# Minibinder variants against an archaeal protein-glutamate methylesterase/protein-glutamine glutaminase

Target sequence: MTKTVMVVDDVPDVLTSIVQILDANRYKTIKAKDGQECLEELKVEIPDVILLDIMMPGLTTQEILDNIDRDRRLAEVKIIFMTAIHLLEAEERGLLASQRVVGFIEKPFSIKRMLDAIEKNT

Starting binder sequence: SKREERRIRQFSFIIQATQLVKDLLKILEMKKKSGDPRDDKTIKIFEEAVKKLEEKMKEYREELAQ

Here is the predicted structure of the unmutated complex.
């Protein structure tokens, strides 16, 4: 059964490369360039996991989490953060409190580390 | 400042893209060695990804040098 991964990142060439890598590894992918596009795509299709960049302009990470939490259709959706900040800083911001946050990938990350995190949580 | 923020973002891109290119080139080497024709489309896609990443890295390195 094909797993669906949403990738949310505001750097176009990195986002495109990640999507192409995931497609080649038999995942169905949904891409979003920011938090607003992420929430709009979630109205159309429900992923198994979201790779979510923390440091995007626009909607805050907490606003994105709050919108997902209010939508019963998304109850089973898991989140893996992709971030340039360290785990301790994310914890200080309260971003790790949600049960749906199942993983954390520090930038720069390897393809293997990304794929392992997704496999573990799908 | 906006200029400093842009340079930090460009530098951060170069670091991440360097890791991606390194990984993609290793995957490409393995797939080309195996010679499985089912990989032909993936090989083309990854070669284009490497090319685009390297072009953007070159662009940003030139901007950062100024």

All structures and binding changes described here were computed, and none was confirmed by measurement.

## Helix 1 and the target loop around P108

Variant D23N was predicted to bind more loosely than the starting design, which served as the first reference. On binder helix 1, D23 had rested against target S110 and I111 and hydrogen-bonded to the I111 backbone. With asparagine, the binder could not be placed reliably. The two side chains are similar in size, so the negative charge may have mattered, since a carboxylate is a strong acceptor for a backbone NH.

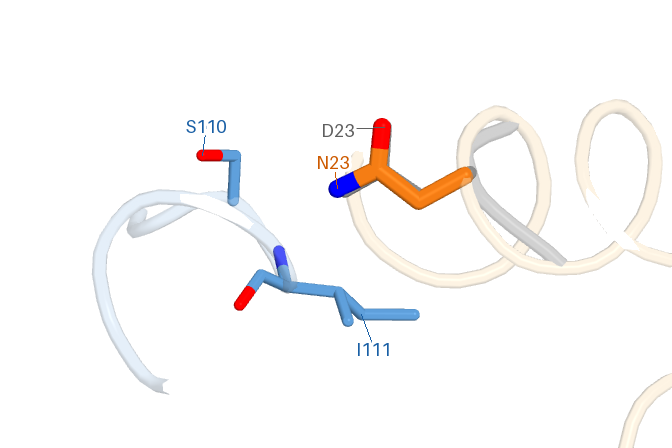
D23N laid onto the reference pose beside target S110 and I111, with the old side chain gray, the new one orange and target residues blue. Throughout, dashed lines are the polar contacts of just the one model drawn; the discussion ignores those that don't recur across predictions.

Swapped into the reference, Q16M left predicted binding about the same. Binder Q16 had contacted target V14, P108 and F109, with a hydrogen bond to the F109 backbone. Methionine lost that bond but kept those neighbors and reached target K107, while binder Q19 picked up target P108. The added packing may have offset the missing bond. The reference kept Q16.

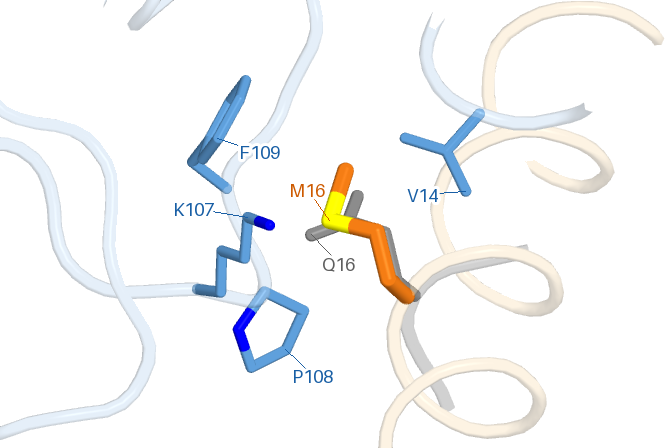
Q16M with target V14, K107, P108 and F109.

Q16A amounted to a downgrade in predicted binding. No dependable bound arrangement emerged. Alanine probably gave up both glutamine's hydrogen bond and much of its packing against the target loop, with nothing to compensate.

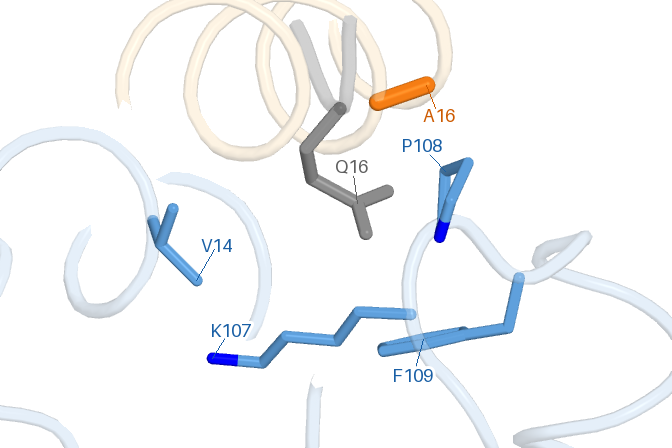
Q16A beside target V14, K107, P108 and F109.

## Helix 2 opposite target I21 and A24

Variant F46D came out looser than the reference in the prediction. On binder helix 2, F46 had covered target I21 and A24, and with aspartate the modelled complex was uncertain. A short, charged group would be costly to strip of water against these nonpolar side chains.

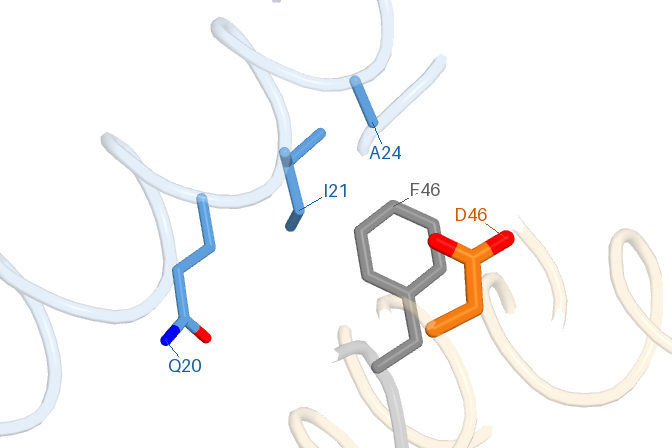
F46D with target Q20, I21 and A24.

Introduced at the same position, F46L impaired predicted binding. Leucine preserved the nonpolar character, yet gave no trustworthy placement. This suggested that the patch at target I21 and A24 needed the reach or flat shape of the ring as well as its hydrophobicity.

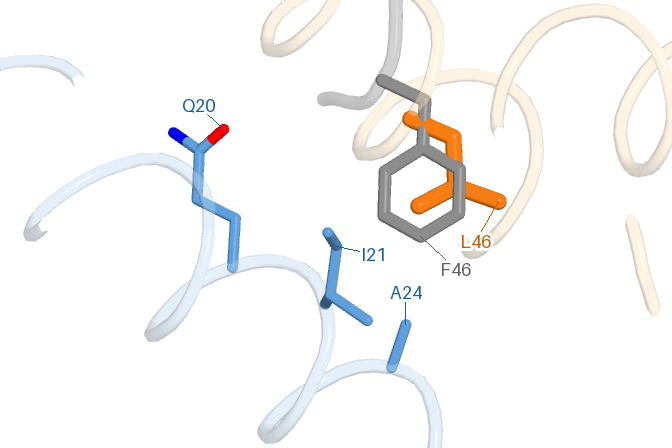
F46L facing target Q20, I21 and A24.

## Helix 1 along target V14 and P108 to I111

Q16W counted as a predicted loss for binding. Its contacts could not be established. The bulky indole may not have fitted where glutamine and the flexible methionine had lain, between target V14 and the loop.

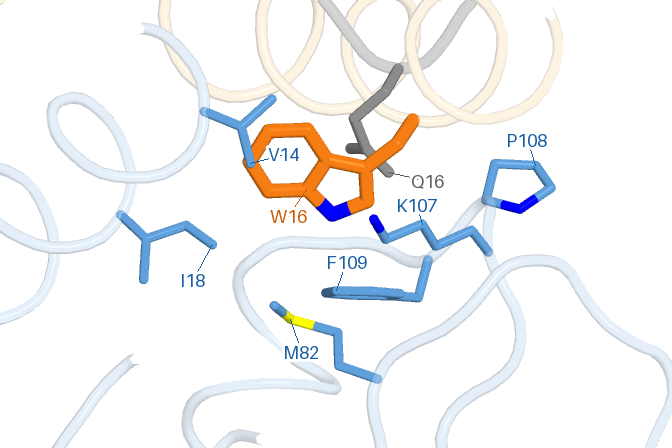
Q16W among target V14, I18, M82, K107, P108 and F109.

For variant Q19F, the prediction was a looser binder than the reference. Binder Q19 had leaned on target S110, whereas the phenylalanine variant found no convincing position. A large aromatic ring was plausibly a poor partner for that small, polar residue.

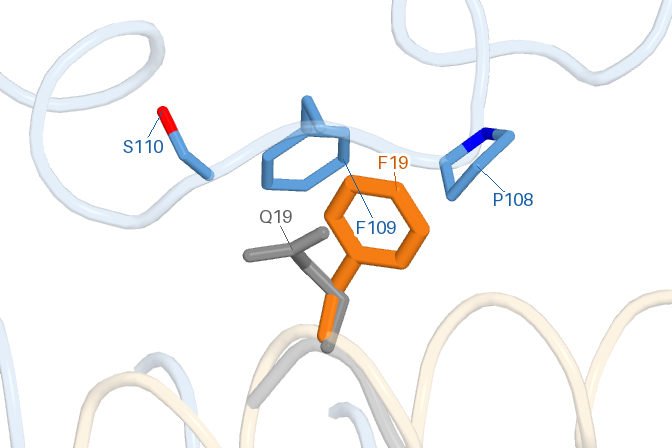
Q19F near target P108, F109 and S110.

Placed in the reference, Q16I weakened computed binding. The bound geometry was too uncertain to interpret. Methionine had been tolerated without the hydrogen bond to target F109, so shape seemed the likelier cause: isoleucine is shorter and branches close to the backbone.

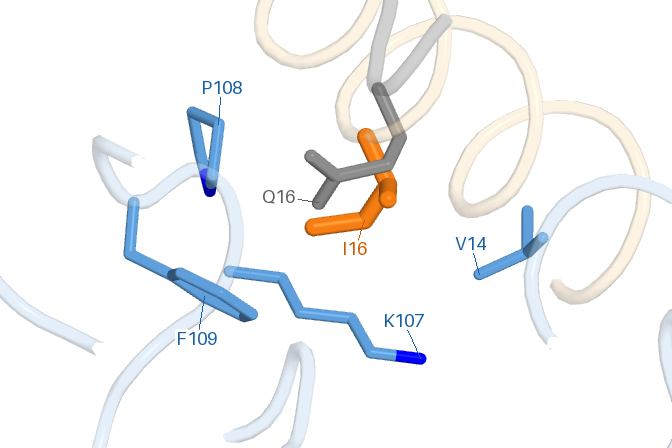
Q16I next to target V14, K107, P108 and F109.

I15A was a large upgrade to predicted binding and became the new reference. Both isoleucine and alanine sat against target P108, and elsewhere binder R9 gained a hydrogen bond to the backbone of target M55. The smaller side chain may have relieved crowding at the rigid proline, and alanine also favors helices, but the contacts alone did not explain the size of the gain.

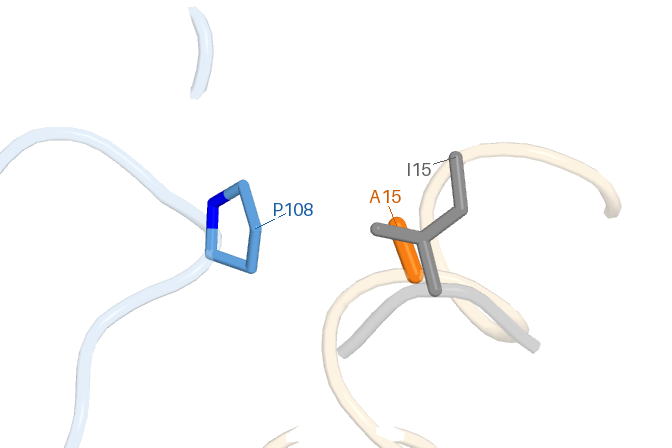
I15A beside target P108.

Variant I27M was predicted to bind more tightly than the reference and was carried forward with A15. Binder I27 had only grazed target I111, while methionine packed against both target I21 and I111. Its longer, flexible chain apparently reached this nonpolar surface better. The gain came even though binder R9 lost its bond to target M55 and binder L24 lost contact with target I111.

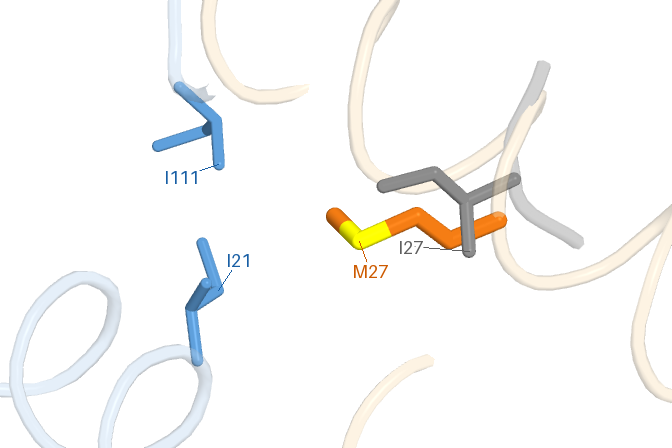
I27M with target I21 and I111.

Added to this reference, Q19L reduced predicted binding. Leucine contacted target P108 and F109 in place of glutamine's partner, target S110, and binder M27 came away from target I111. Taken with Q19F, this suggested that a polar side chain suited position 19 better than a hydrophobic one.

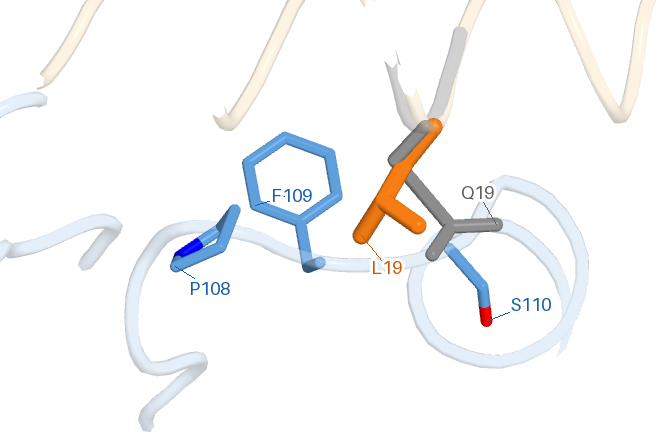
Q19L alongside target P108, F109 and S110.

## Helix 2 along target D13 to Q20

L53Y represented a large downgrade in predicted binding. Binder L53 had lain against target D13, and the tyrosine variant could not be positioned with confidence. The longer, rigid ring may have crowded the target helix.

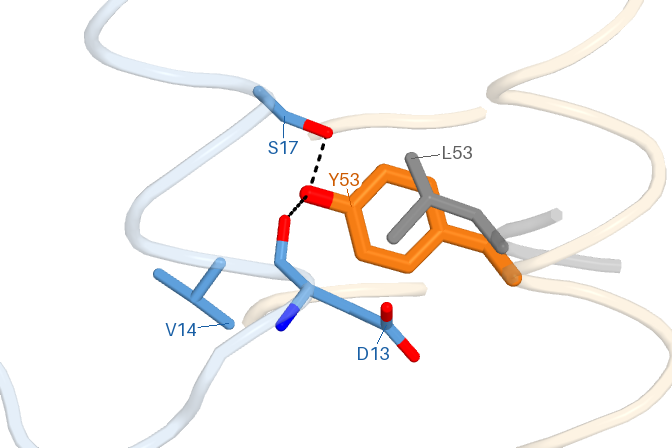
L53Y with target D13, V14 and S17.

Variant A49R was computed to bind far more tightly and became the reference. Binder A49 had scarcely reached target S17 and Q20. Arginine formed a salt bridge with target D13, packed along target T16 and S17, and hydrogen-bonded to target Q20. Its length and positive charge appeared well matched to this polar, acidic stretch, outweighing the lost contact between binder L20 and target V14.

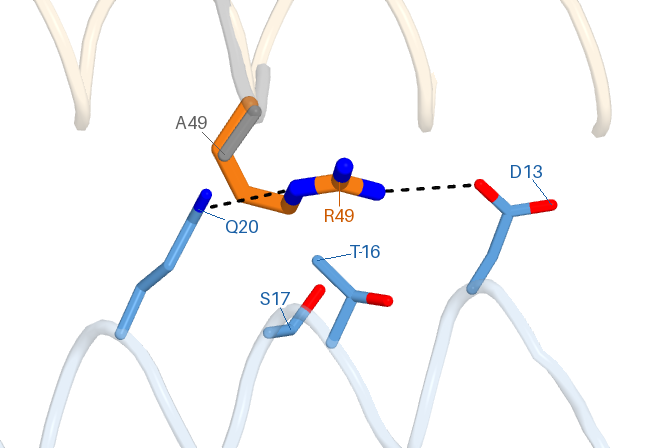
A49R with target D13, T16, S17 and Q20.

Swapped into the new reference, K52R made no clear difference to predicted binding and was not kept. Binder K52 had only brushed target D13, whereas arginine packed against it and formed a salt bridge. With binder R49 already paired to that carboxylate, another positive partner perhaps had little to add.

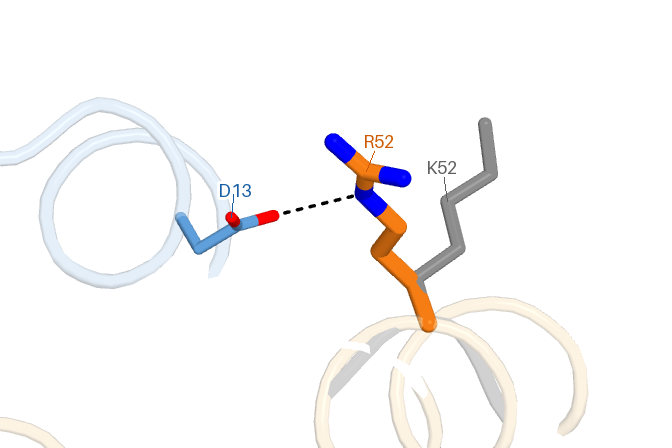
K52R beside target D13.

R49F amounted to a large setback for predicted binding. No reliable complex was obtained. Phenylalanine could supply neither the salt bridge to target D13 nor the hydrogen bond to target Q20, which suggested that bulk alone could not stand in for arginine.

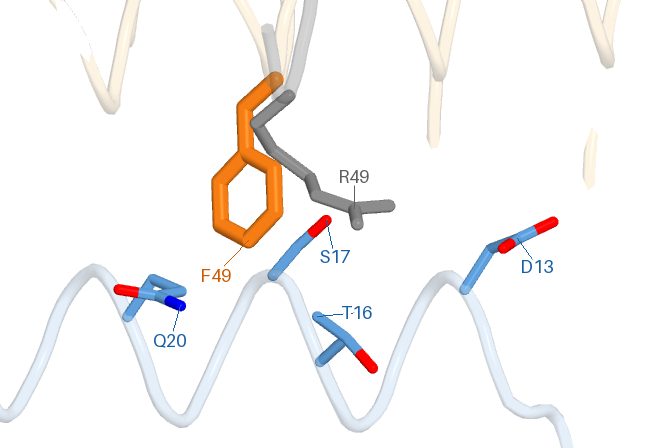
R49F facing target D13, T16, S17 and Q20.

Variant K56Y was predicted to be far looser than the reference. Binder K56 had made only glancing contact with target D13, and tyrosine packed against it. Losing a positive charge near the carboxylate, or screening it from water with a ring, may have been costly, though the contacts did not account for so large a drop.

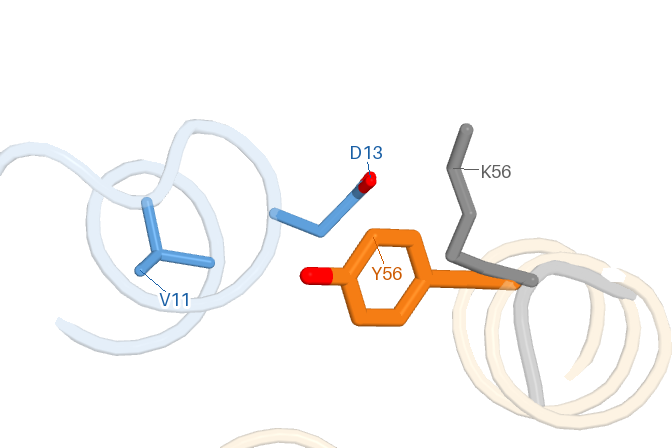
K56Y near target V11 and D13.

Introduced into the reference, R49L sharply impaired modelled binding. Leucine lay against target S17 and Q20, and binder L24 regained target I111, but arginine's salt bridge, hydrogen bond and contact with target T16 were gone. Alanine, phenylalanine and leucine all fell far short of arginine, pointing to its polar interactions as the likely advantage.

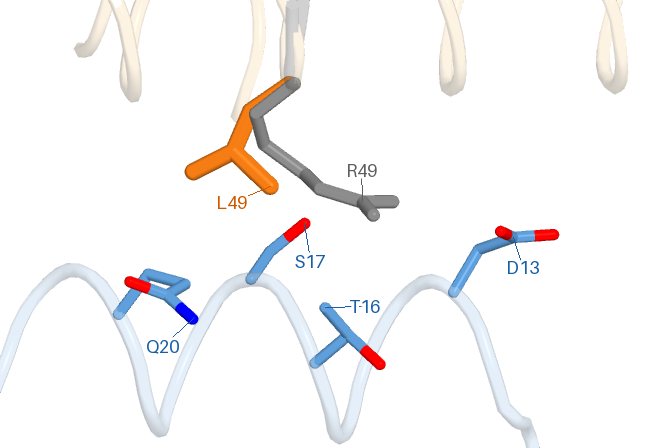
R49L beside target D13, T16, S17 and Q20.

## The C-terminal end of helix 1

K31L was a neutral replacement for predicted binding and was not adopted. Neither lysine nor leucine at this binder position held a consistent contact with the target, which probably explained why removing the charge mattered so little.

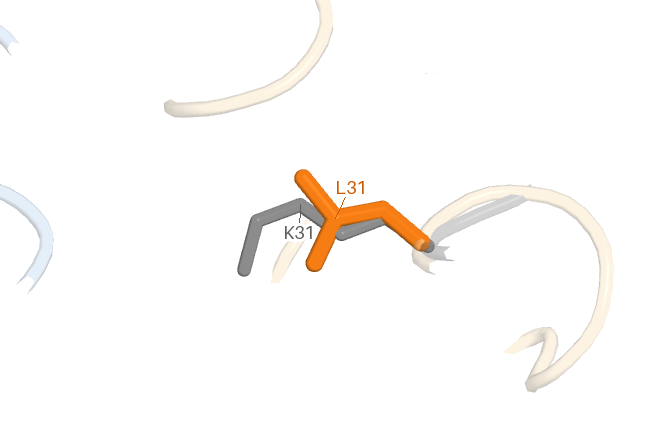
K31L, with no target residue near enough to be drawn.

## The whole interface

The best design combined I15A, I27M and A49R. It was predicted to bind far better than the start, and its interface was modelled with confidence.

Final binder sequence: SKREERRIRQFSFIAQATQLVKDLLKMLEMKKKSGDPRDDKTIKIFEERVKKLEEKMKEYREELAQ

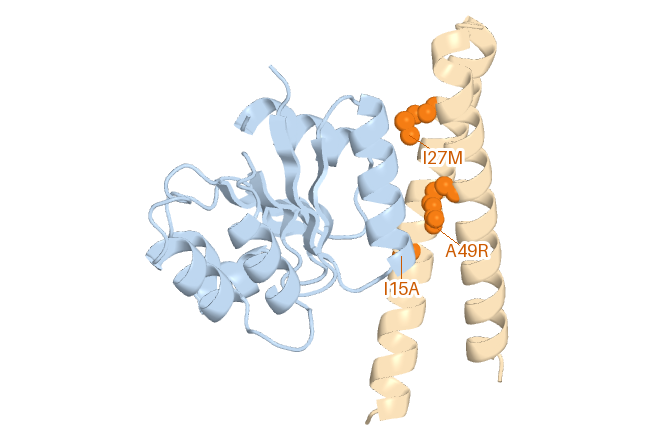
The final complex, with the target pale blue, the binder pale orange and the side chains that differ from the start as orange spheres.

Along the target loop, the predictions favored a small residue at binder position 15, against target P108, and a long, slender one at 16. Glutamine there bonded to the target F109 backbone and methionine did about as well, while alanine, isoleucine and tryptophan fared worse. Binder Q19 was preferred to hydrophobic replacements beside target S110, and binder D23 to its neutral amide at the target I111 backbone.

On the nonpolar surface, the predictions favored a flexible methionine at binder position 27, reaching target I111, and an aromatic ring at 46, over target I21 and A24. Binder F13, L20, L24 and I45 also packed in the final interface, but were never varied.

On the polar face of the target helix, the predictions strongly favored arginine at binder position 49, spanning target D13 to Q20. A further salt bridge from binder position 52 brought no evident benefit. The replacements with the largest predicted costs all lay around target D13: a nonpolar residue at binder position 49, or tyrosine at 53 or 56.